The binder covered a patch of its target, Cupin, formed by several beta strands and their neighboring loops. This surface mixed nonpolar side chains, including leucines, valines and a tryptophan, with polar and charged ones such as glutamine and arginine.

Target sequence: MSDAGPQLRWRDFLMPYTSTPVRLAQVRRDAVSGAVTALVRFPPGWSRDVPVVYAADEQFVLLSGELHMNGTVHRPGVRVTVPGGTARSASSTPCGAVALAWFSSDPNAVRPAGY

Starting design, a helical minibinder of 64 residues: SLSKKTLGEGIVIVILNMLRSGDYKNMKKFIKFVFDNDLITEEKFKKYMKENGGDPEEILKKYQ

This is the structural model for those sequences.
Amino acid sequence: MSDAGPQLRWRDFLMPYTSTPVRLAQVRRDAVSGAVTALVRFPPGWSRDVPVVYAADEQFVLLSGELHMNGTVHRPGVRVTVPGGTARSASSTPCGAVALAWFSSDPNAVRPAGY
Amino acid sequence: SLSKKTLGEGIVIVILNMLRSGDYKNMKKFIKFVFDNDLITEEKFKKYMKENGGDPEEILKKYQ
Repeated sequence: MSDAGPQLRWRDFLMPYTSTPVRLAQVRRDAVSGAVTALVRFPPGWSRDVPVVYAADEQFVLLSGELHMNGTVHRPGVRVTVPGGTARSASSTPCGAVALAWFSSDPNAVRPAGY
Repeated sequence: SLSKKTLGEGIVIVILNMLRSGDYKNMKKFIKFVFDNDLITEEKFKKYMKENGGDPEEILKKYQ
């Protein structure tokens, strides 16, 4: 049986505007658009305490745990779409979480919400 | 428009990585989770699997 993709490599990654790294495994990246699909493992107690905006569209689904964002407790198994330019409230995960996420372009181009 | 980097394709690529790594137990659990939660249709699963060098019939045969 032939395998299609490379073995996933997990690394520590400090998301912009946070102080606790996540574990990140890049699943695929488009070199032209900068679109990224990644697995993200949030440790218990992870938070981003400032609102942020991504230019990219995002789709994500939690695989385990819970993520508090925009007044919602996101639970495993529900696909969520966040259009680019949408302000996200402060985010947290007291118990930790694992997500599969796709961004339509480079998610490191995130900025604080507001002027 | 040319990118196949949607969440659905990402799901399939993760499954294929588990298969290549020999992580069959977690692969079966993930496949069950994916279909139980309607995260991808069988039609799209087959399409993306074939596009990424996988065998969807073999994988679905093992899924319960």

Every structure and outcome here was a computed prediction, with nothing measured in a lab. Each step changed the parent, meaning the best design so far, and changes were carried forward only if the variant ranked higher.

## Step 1: Leu7Arg

Leu7, in the binder's first helix, rested against target residues Gln59, Phe60, Val61, Arg79, Leu100 and Ala101. With arginine in its place, the design ranked lower. The binder adopted a different pose, with Arg7 against target Pro76. In this parent, a charged side chain probably fit poorly into that largely nonpolar spot.

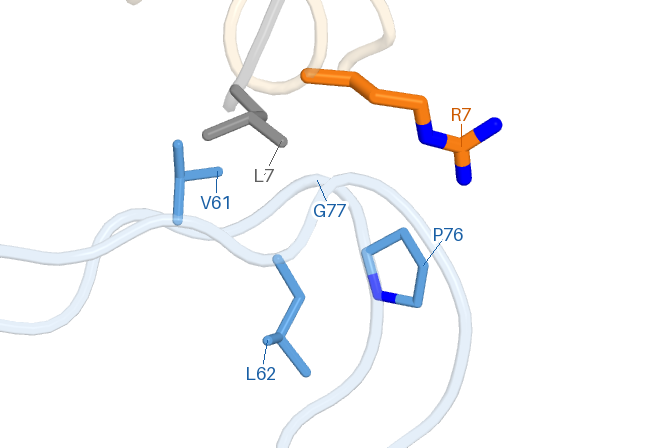
Leu7Arg with the old binder laid onto the new pose, showing the old side chain in gray, the new in orange, and target Val61, Leu62, Pro76 and Gly77 in blue. Here and below, any dashes link polar atoms that lie close in one sampled model; the text goes by what most predictions agree on, which may be fewer bonds.

## Step 2: Glu9Asp + Ser21Gly + Leu39Phe + Glu58Trp

In the first helix, Glu9 grazed target Arg28 and Ser21 grazed target Gln7. The binder's loop residue Leu39 leaned on target Val61, while its Glu58, in the fourth helix, had no lasting contact. The combination ranked far lower, and the binder could not be placed reliably. Crowding by phenylalanine was one possible cause, but no change was isolated.

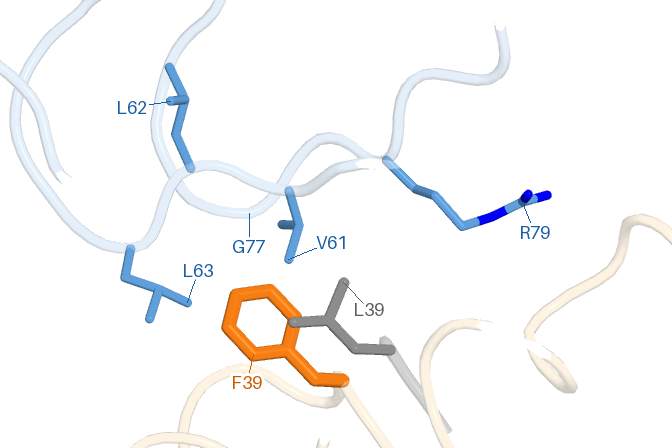
Binder Leu39Phe with target Val61, Leu63, Gly77 and Arg79.

## Step 3: Leu39Lys

The same loop leucine, which lay against target Val61, became lysine. This was very harmful and left the pose uncertain. Valine offers nothing to offset a charge, so the contact probably favored a nonpolar partner.

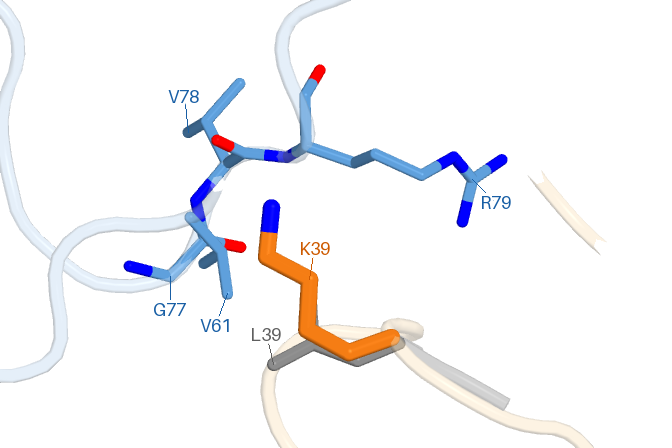
Binder Leu39Lys laid onto the parent's pose, with target Val61, Gly77, Val78 and Arg79.

## Step 4: Leu7Trp

Tryptophan replaced Leu7 in the spot around target Gln59, Val61 and Leu100. The variant ranked lower. Trp7 kept most of leucine's partners but lost target Ala101, suggesting that shape mattered as well as nonpolar character.

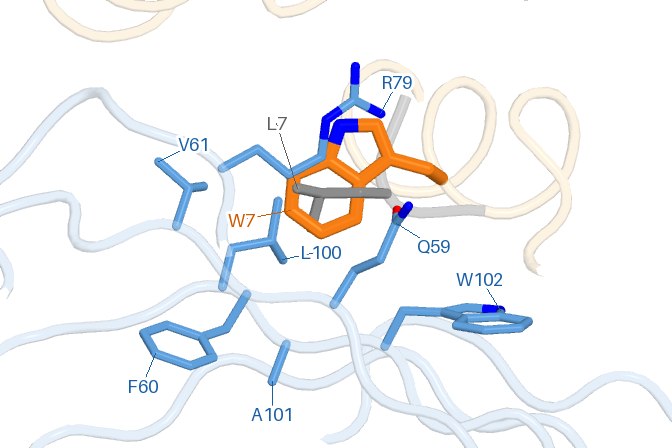
Leu7Trp among target Gln59, Phe60, Val61, Arg79, Leu100 and Ala101.

## Step 5: Asn52Gln

Asn52, in the third helix, only brushed target Arg28. Lengthening it to glutamine was harmless, leaving the rank about the same. Gln52 made no consistent contact, and binder Leu7 lost touch with target Phe60, Val61 and Ala101. Apparently those contacts could loosen at little cost.

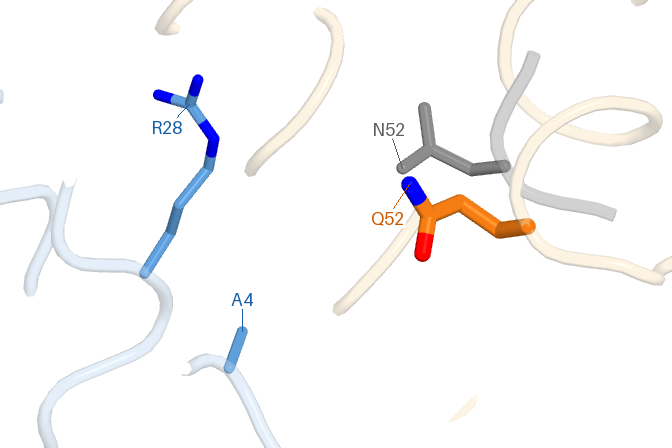
Asn52Gln with target Ala4 and Arg28.

## Step 6: Leu7Ala

Alanine cut Leu7, the neighbor of target Gln59, Val61 and Leu100, down to a methyl group. The change was harmful. The binder settled in another pose, with Ala7 against target Leu63, plausibly because alanine was too small to fill the original spot.

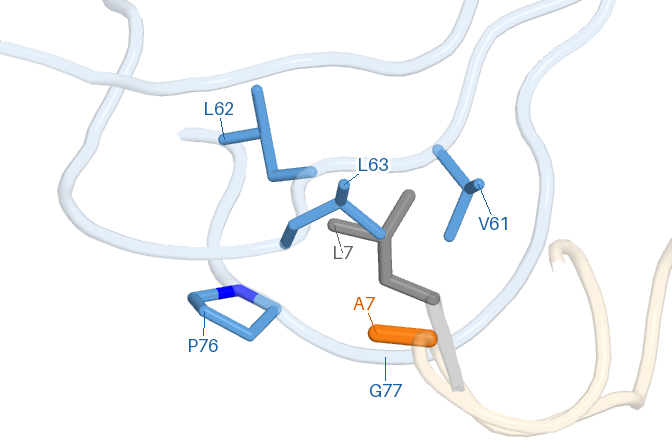
Leu7Ala with the old binder laid onto the new pose, beside target Val61, Leu63, Pro76 and Gly77.

## Step 7: Asn17Ile + Leu19Asn + Phe33Trp + Asn37Tyr

In the first helix, Asn17 hydrogen-bonded to the backbone of target Pro6 and touched target Gln7 and Leu8, while Leu19 had no regular partner. In the second, Phe33 covered target Leu63, Pro76 and Gly77, and Asn37 met that same glycine. Together the changes ranked lower.

Ile17 kept the packing but could not form the side-chain hydrogen bond, and Asn19 found no partner. Trp33 retained only target Leu63, while Tyr37 lay on target Pro76 and Gly77. Binder Leu7 also lost target Phe60 and Ala101. The missing hydrogen bond may have contributed, though the effects could not be separated.

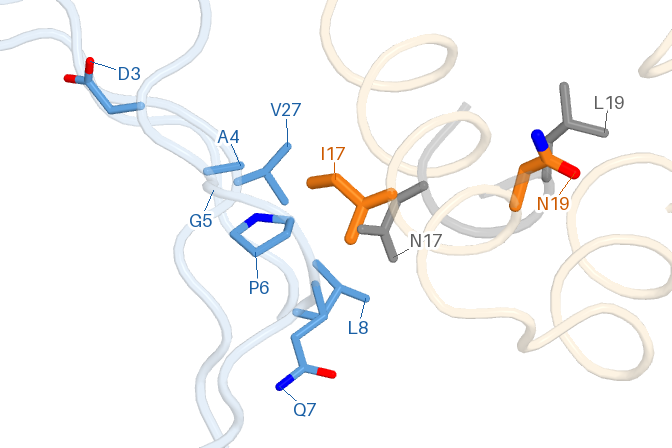
Asn17Ile + Leu19Asn with target Pro6, Gln7, Leu8 and Val27.

## Step 8: Phe33Tyr

Tyrosine added a hydroxyl to the ring that covered target Leu63, Pro76 and Gly77. The design ranked far lower, with no dependable pose. In the parent's arrangement, the hydroxyl may have lacked room or a hydrogen-bond partner.

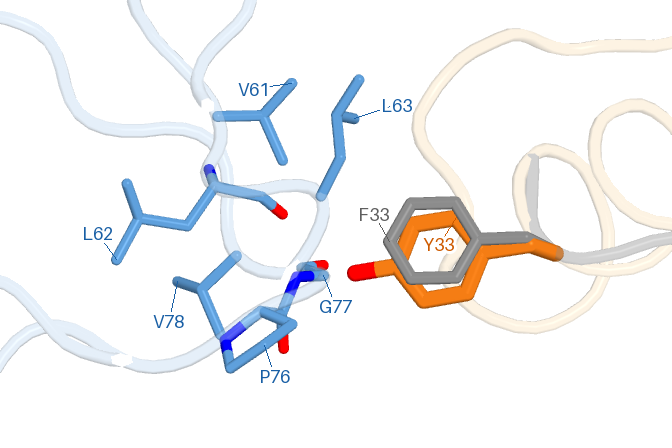
Phe33Tyr laid onto the parent's pose, with target Leu63, Pro76 and Gly77.

## Step 9: Thr6Ser

Thr6, in the first helix, lightly touched target Thr37, Gln59 and Trp102. Serine was harmless but brought no gain. It still skimmed Gln59 and Trp102, and binder Arg20 picked up a contact with target Gly5. Threonine's methyl group seemed dispensable.

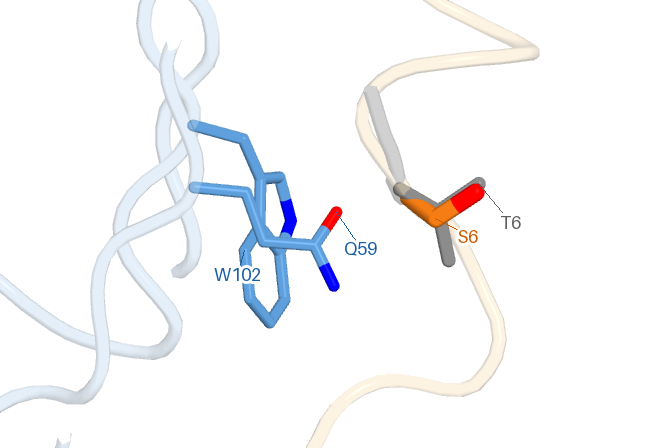
Thr6Ser beside target Gln59 and Trp102.

## Step 10: Asp38Arg

This change reversed the charge of a binder loop residue that had no persistent target contact. The variant ranked far higher and became the parent. Arg38 had no persistent contact either, so its contacts did not explain the gain.

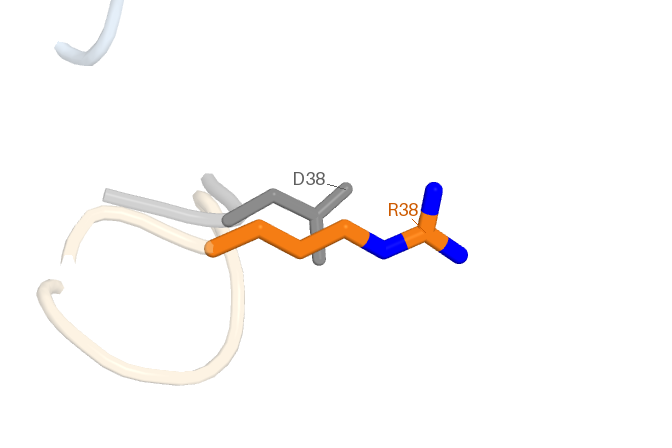
Asp38Arg, with no target residue near enough to draw.

## Step 11: Thr6Glu

In the new parent, Thr6 sat against target Trp102. Replacing it with glutamate was very harmful. Glu6 still reached the tryptophan, but the pose shifted. Since serine had been tolerated earlier, the extra length or negative charge was the likely problem.

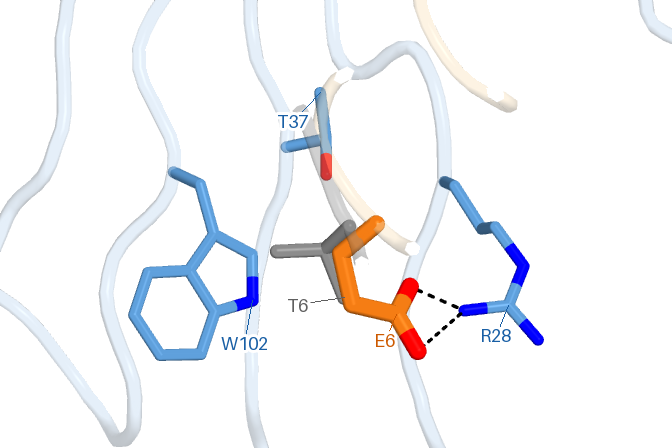
Thr6Glu with target Arg28, Thr37 and Trp102.

## Step 12: Leu2Met + Leu7Val + Leu16Phe + Phe33Tyr

Leu2, in the binder's opening loop, grazed target Asp30, and Leu16, in the first helix, had no stable contact. Leu7 now met target Gln59, Phe60, Arg79, Leu100, Ala101 and Trp102, while Phe33 still covered target Leu63, Pro76 and Gly77. The set ranked lower.

In a different pose, Val7 only skimmed target Leu62, Leu63 and Gly77, and Tyr33 moved to the target's Leu8, Trp10 and Leu39. Neither Met2 nor Phe16 engaged the target steadily. Altering two packing residues at once may have undermined the earlier arrangement.

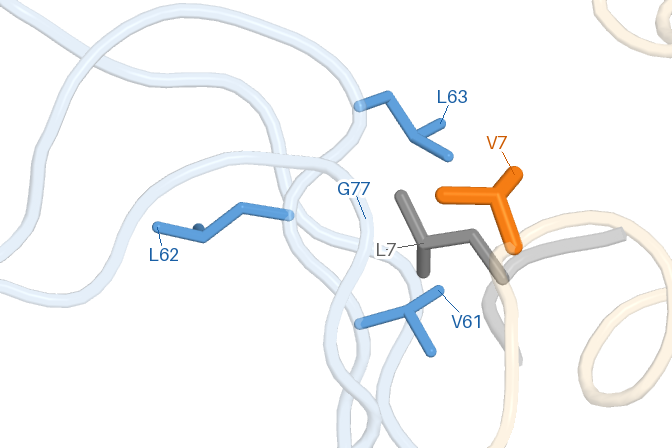
Leu7Val with the old binder laid onto the new pose, near target Val61, Leu62, Leu63 and Gly77.

## Step 13: Leu7Tyr + Glu9Ser + Arg20Ala + Leu39Ala

Leu7 occupied the spot around target Gln59 and Leu100. Along the same helix, Glu9 and Arg20 formed salt bridges with target Arg28 and Asp3, respectively. Binder Leu39 touched target Val61 and made a backbone hydrogen bond to target Arg79. The variant ranked far lower and yielded no trustworthy pose. Removing both charge pairs while reshaping two nonpolar contacts was probably too disruptive.

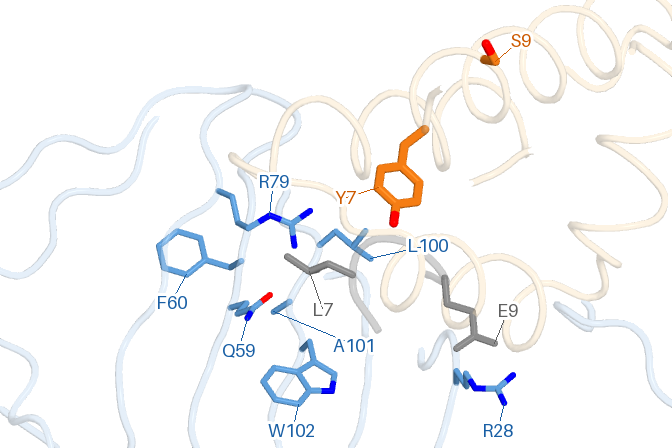
Leu7Tyr + Glu9Ser laid onto the parent's pose, with target Arg28, Gln59, Arg79, Leu100 and Trp102.

## Step 14: Ile11Glu + Val14Ile + Leu16Ile + Leu39Phe

In the first helix, Ile11 brushed target Leu100, Val14 rested on the target's Val27 and Leu39, and Leu16 lacked a regular partner. The binder's own Leu39 met target Val61 and Arg79. These changes were very harmful, and the pose became uncertain. A charge near target Leu100 could have been responsible, as could the phenylalanine shared with step 2.

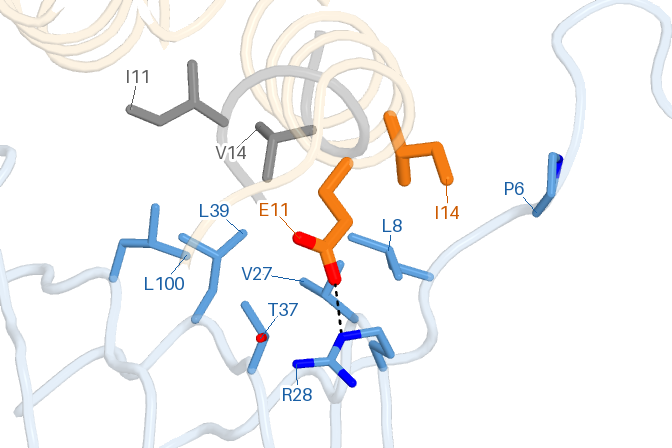
Val14Ile + Ile11Glu with target Leu8, Val27, Leu39 and Leu100.

## Step 15: Leu2Ile + Leu7Arg + Glu9His + Phe33Met

Leu2 just reached target Asp30, and Leu7 lay among target residues including Gln59, Arg79, Leu100 and Trp102. Glu9 paired with target Arg28, and Phe33 covered target Leu63, Pro76 and Gly77. The combination was predicted to be helpful, and all four changes joined Asp38Arg in the parent.

The pose shifted, and Ile2 nestled against target Asp57, Glu58, Gln59, Trp102, Phe103 and Ser104. Arg7 hydrogen-bonded to target Gln59 and lay against target Trp102 and Arg79, despite the latter's like charge. His9 touched target Arg28 without the salt bridge, and Met33 kept target Pro76 and Gly77. Elsewhere, target Trp102 gained a backbone hydrogen bond with binder Thr6 and packing from binder Ile11, while binder Val14 traded target Val27 for Leu100.

Leu7Arg alone had been harmful in the starting design. Here the shifted pose may have given arginine a suitable polar partner while Ile2 supplied fresh packing, but no single change could be credited.

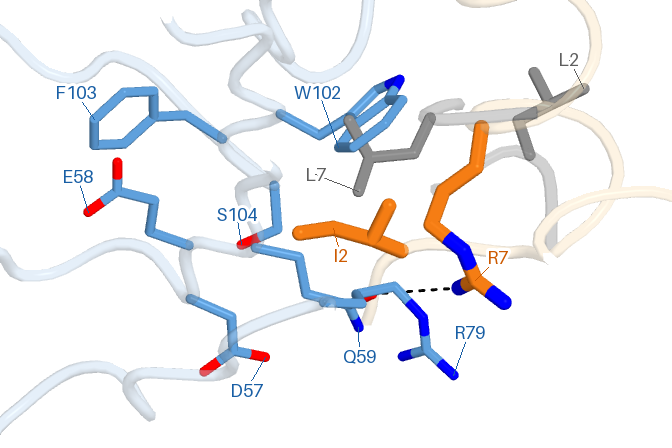
Leu7Arg + Leu2Ile with target Asp57, Glu58, Gln59, Arg79, Trp102, Phe103 and Ser104.

## Step 16: Arg7Asp

Aspartate replaced the arginine that bonded to target Gln59 and lay beside target Arg79 and Trp102. The design ranked far lower, with no reliable placement. Although a negative charge might seem to suit Arg79, aspartate was probably too short to reproduce arginine's hydrogen bond and packing.

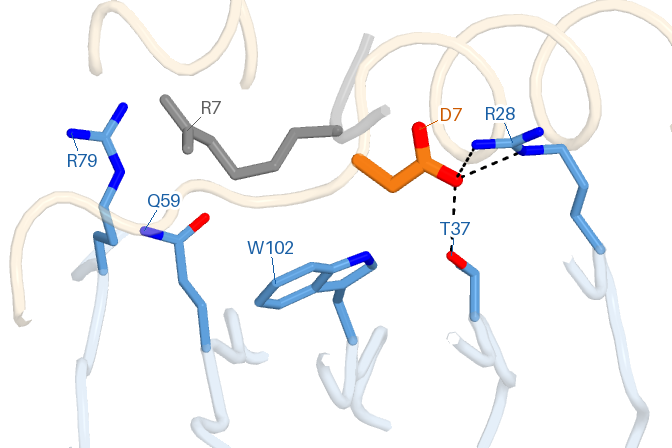
Arg7Asp with target Gln59, Arg79 and Trp102.

## The resulting design

The best design came from step 15 and carried Leu2Ile + Leu7Arg + Glu9His + Phe33Met + Asp38Arg. It ranked far higher than the start, and its interface was predicted with confidence.

Final sequence: SISKKTRGHGIVIVILNMLRSGDYKNMKKFIKMVFDNRLITEEKFKKYMKENGGDPEEILKKYQ

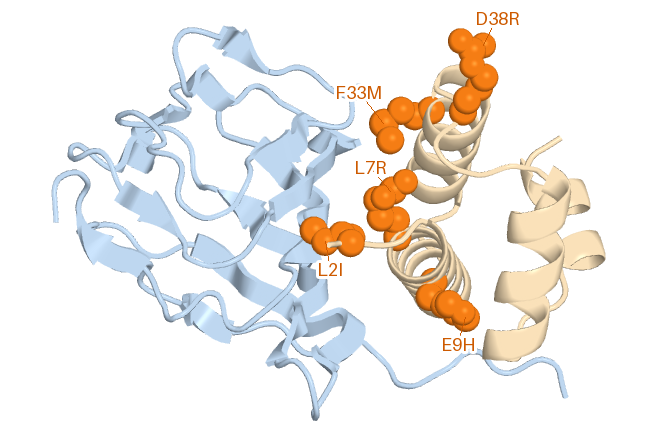
The whole final complex, with the target pale blue, the binder pale orange and side chains that differ from the start as orange spheres.

## What this target wanted

The predictions favored nonpolar side chains across much of the interface: binder Ile2 and Ile11 on target Trp102, Ile13 on target Val27, and Val14 on target Leu39 and Leu100. Binder Phe30, Met33 and Leu39 extended that cover to target Leu63, Pro76 and Val61, respectively. Polar contacts accompanied them, with binder Thr6 hydrogen-bonding through the backbone to target Trp102, Asn17 bonding to the backbone of target Leu8, and Arg20 pairing with target Asp3. Arginine was strongly preferred to aspartate at binder position 38, for unclear reasons.

Binder position 7 depended on its surroundings. Leucine outranked arginine, tryptophan and alanine in the starting design, yet the best design held an arginine reaching target Gln59. The predictions argued against making that swap alone in the starting design, and against giving the binder glutamate at position 6, aspartate at 7, tyrosine at 33 or lysine at 39.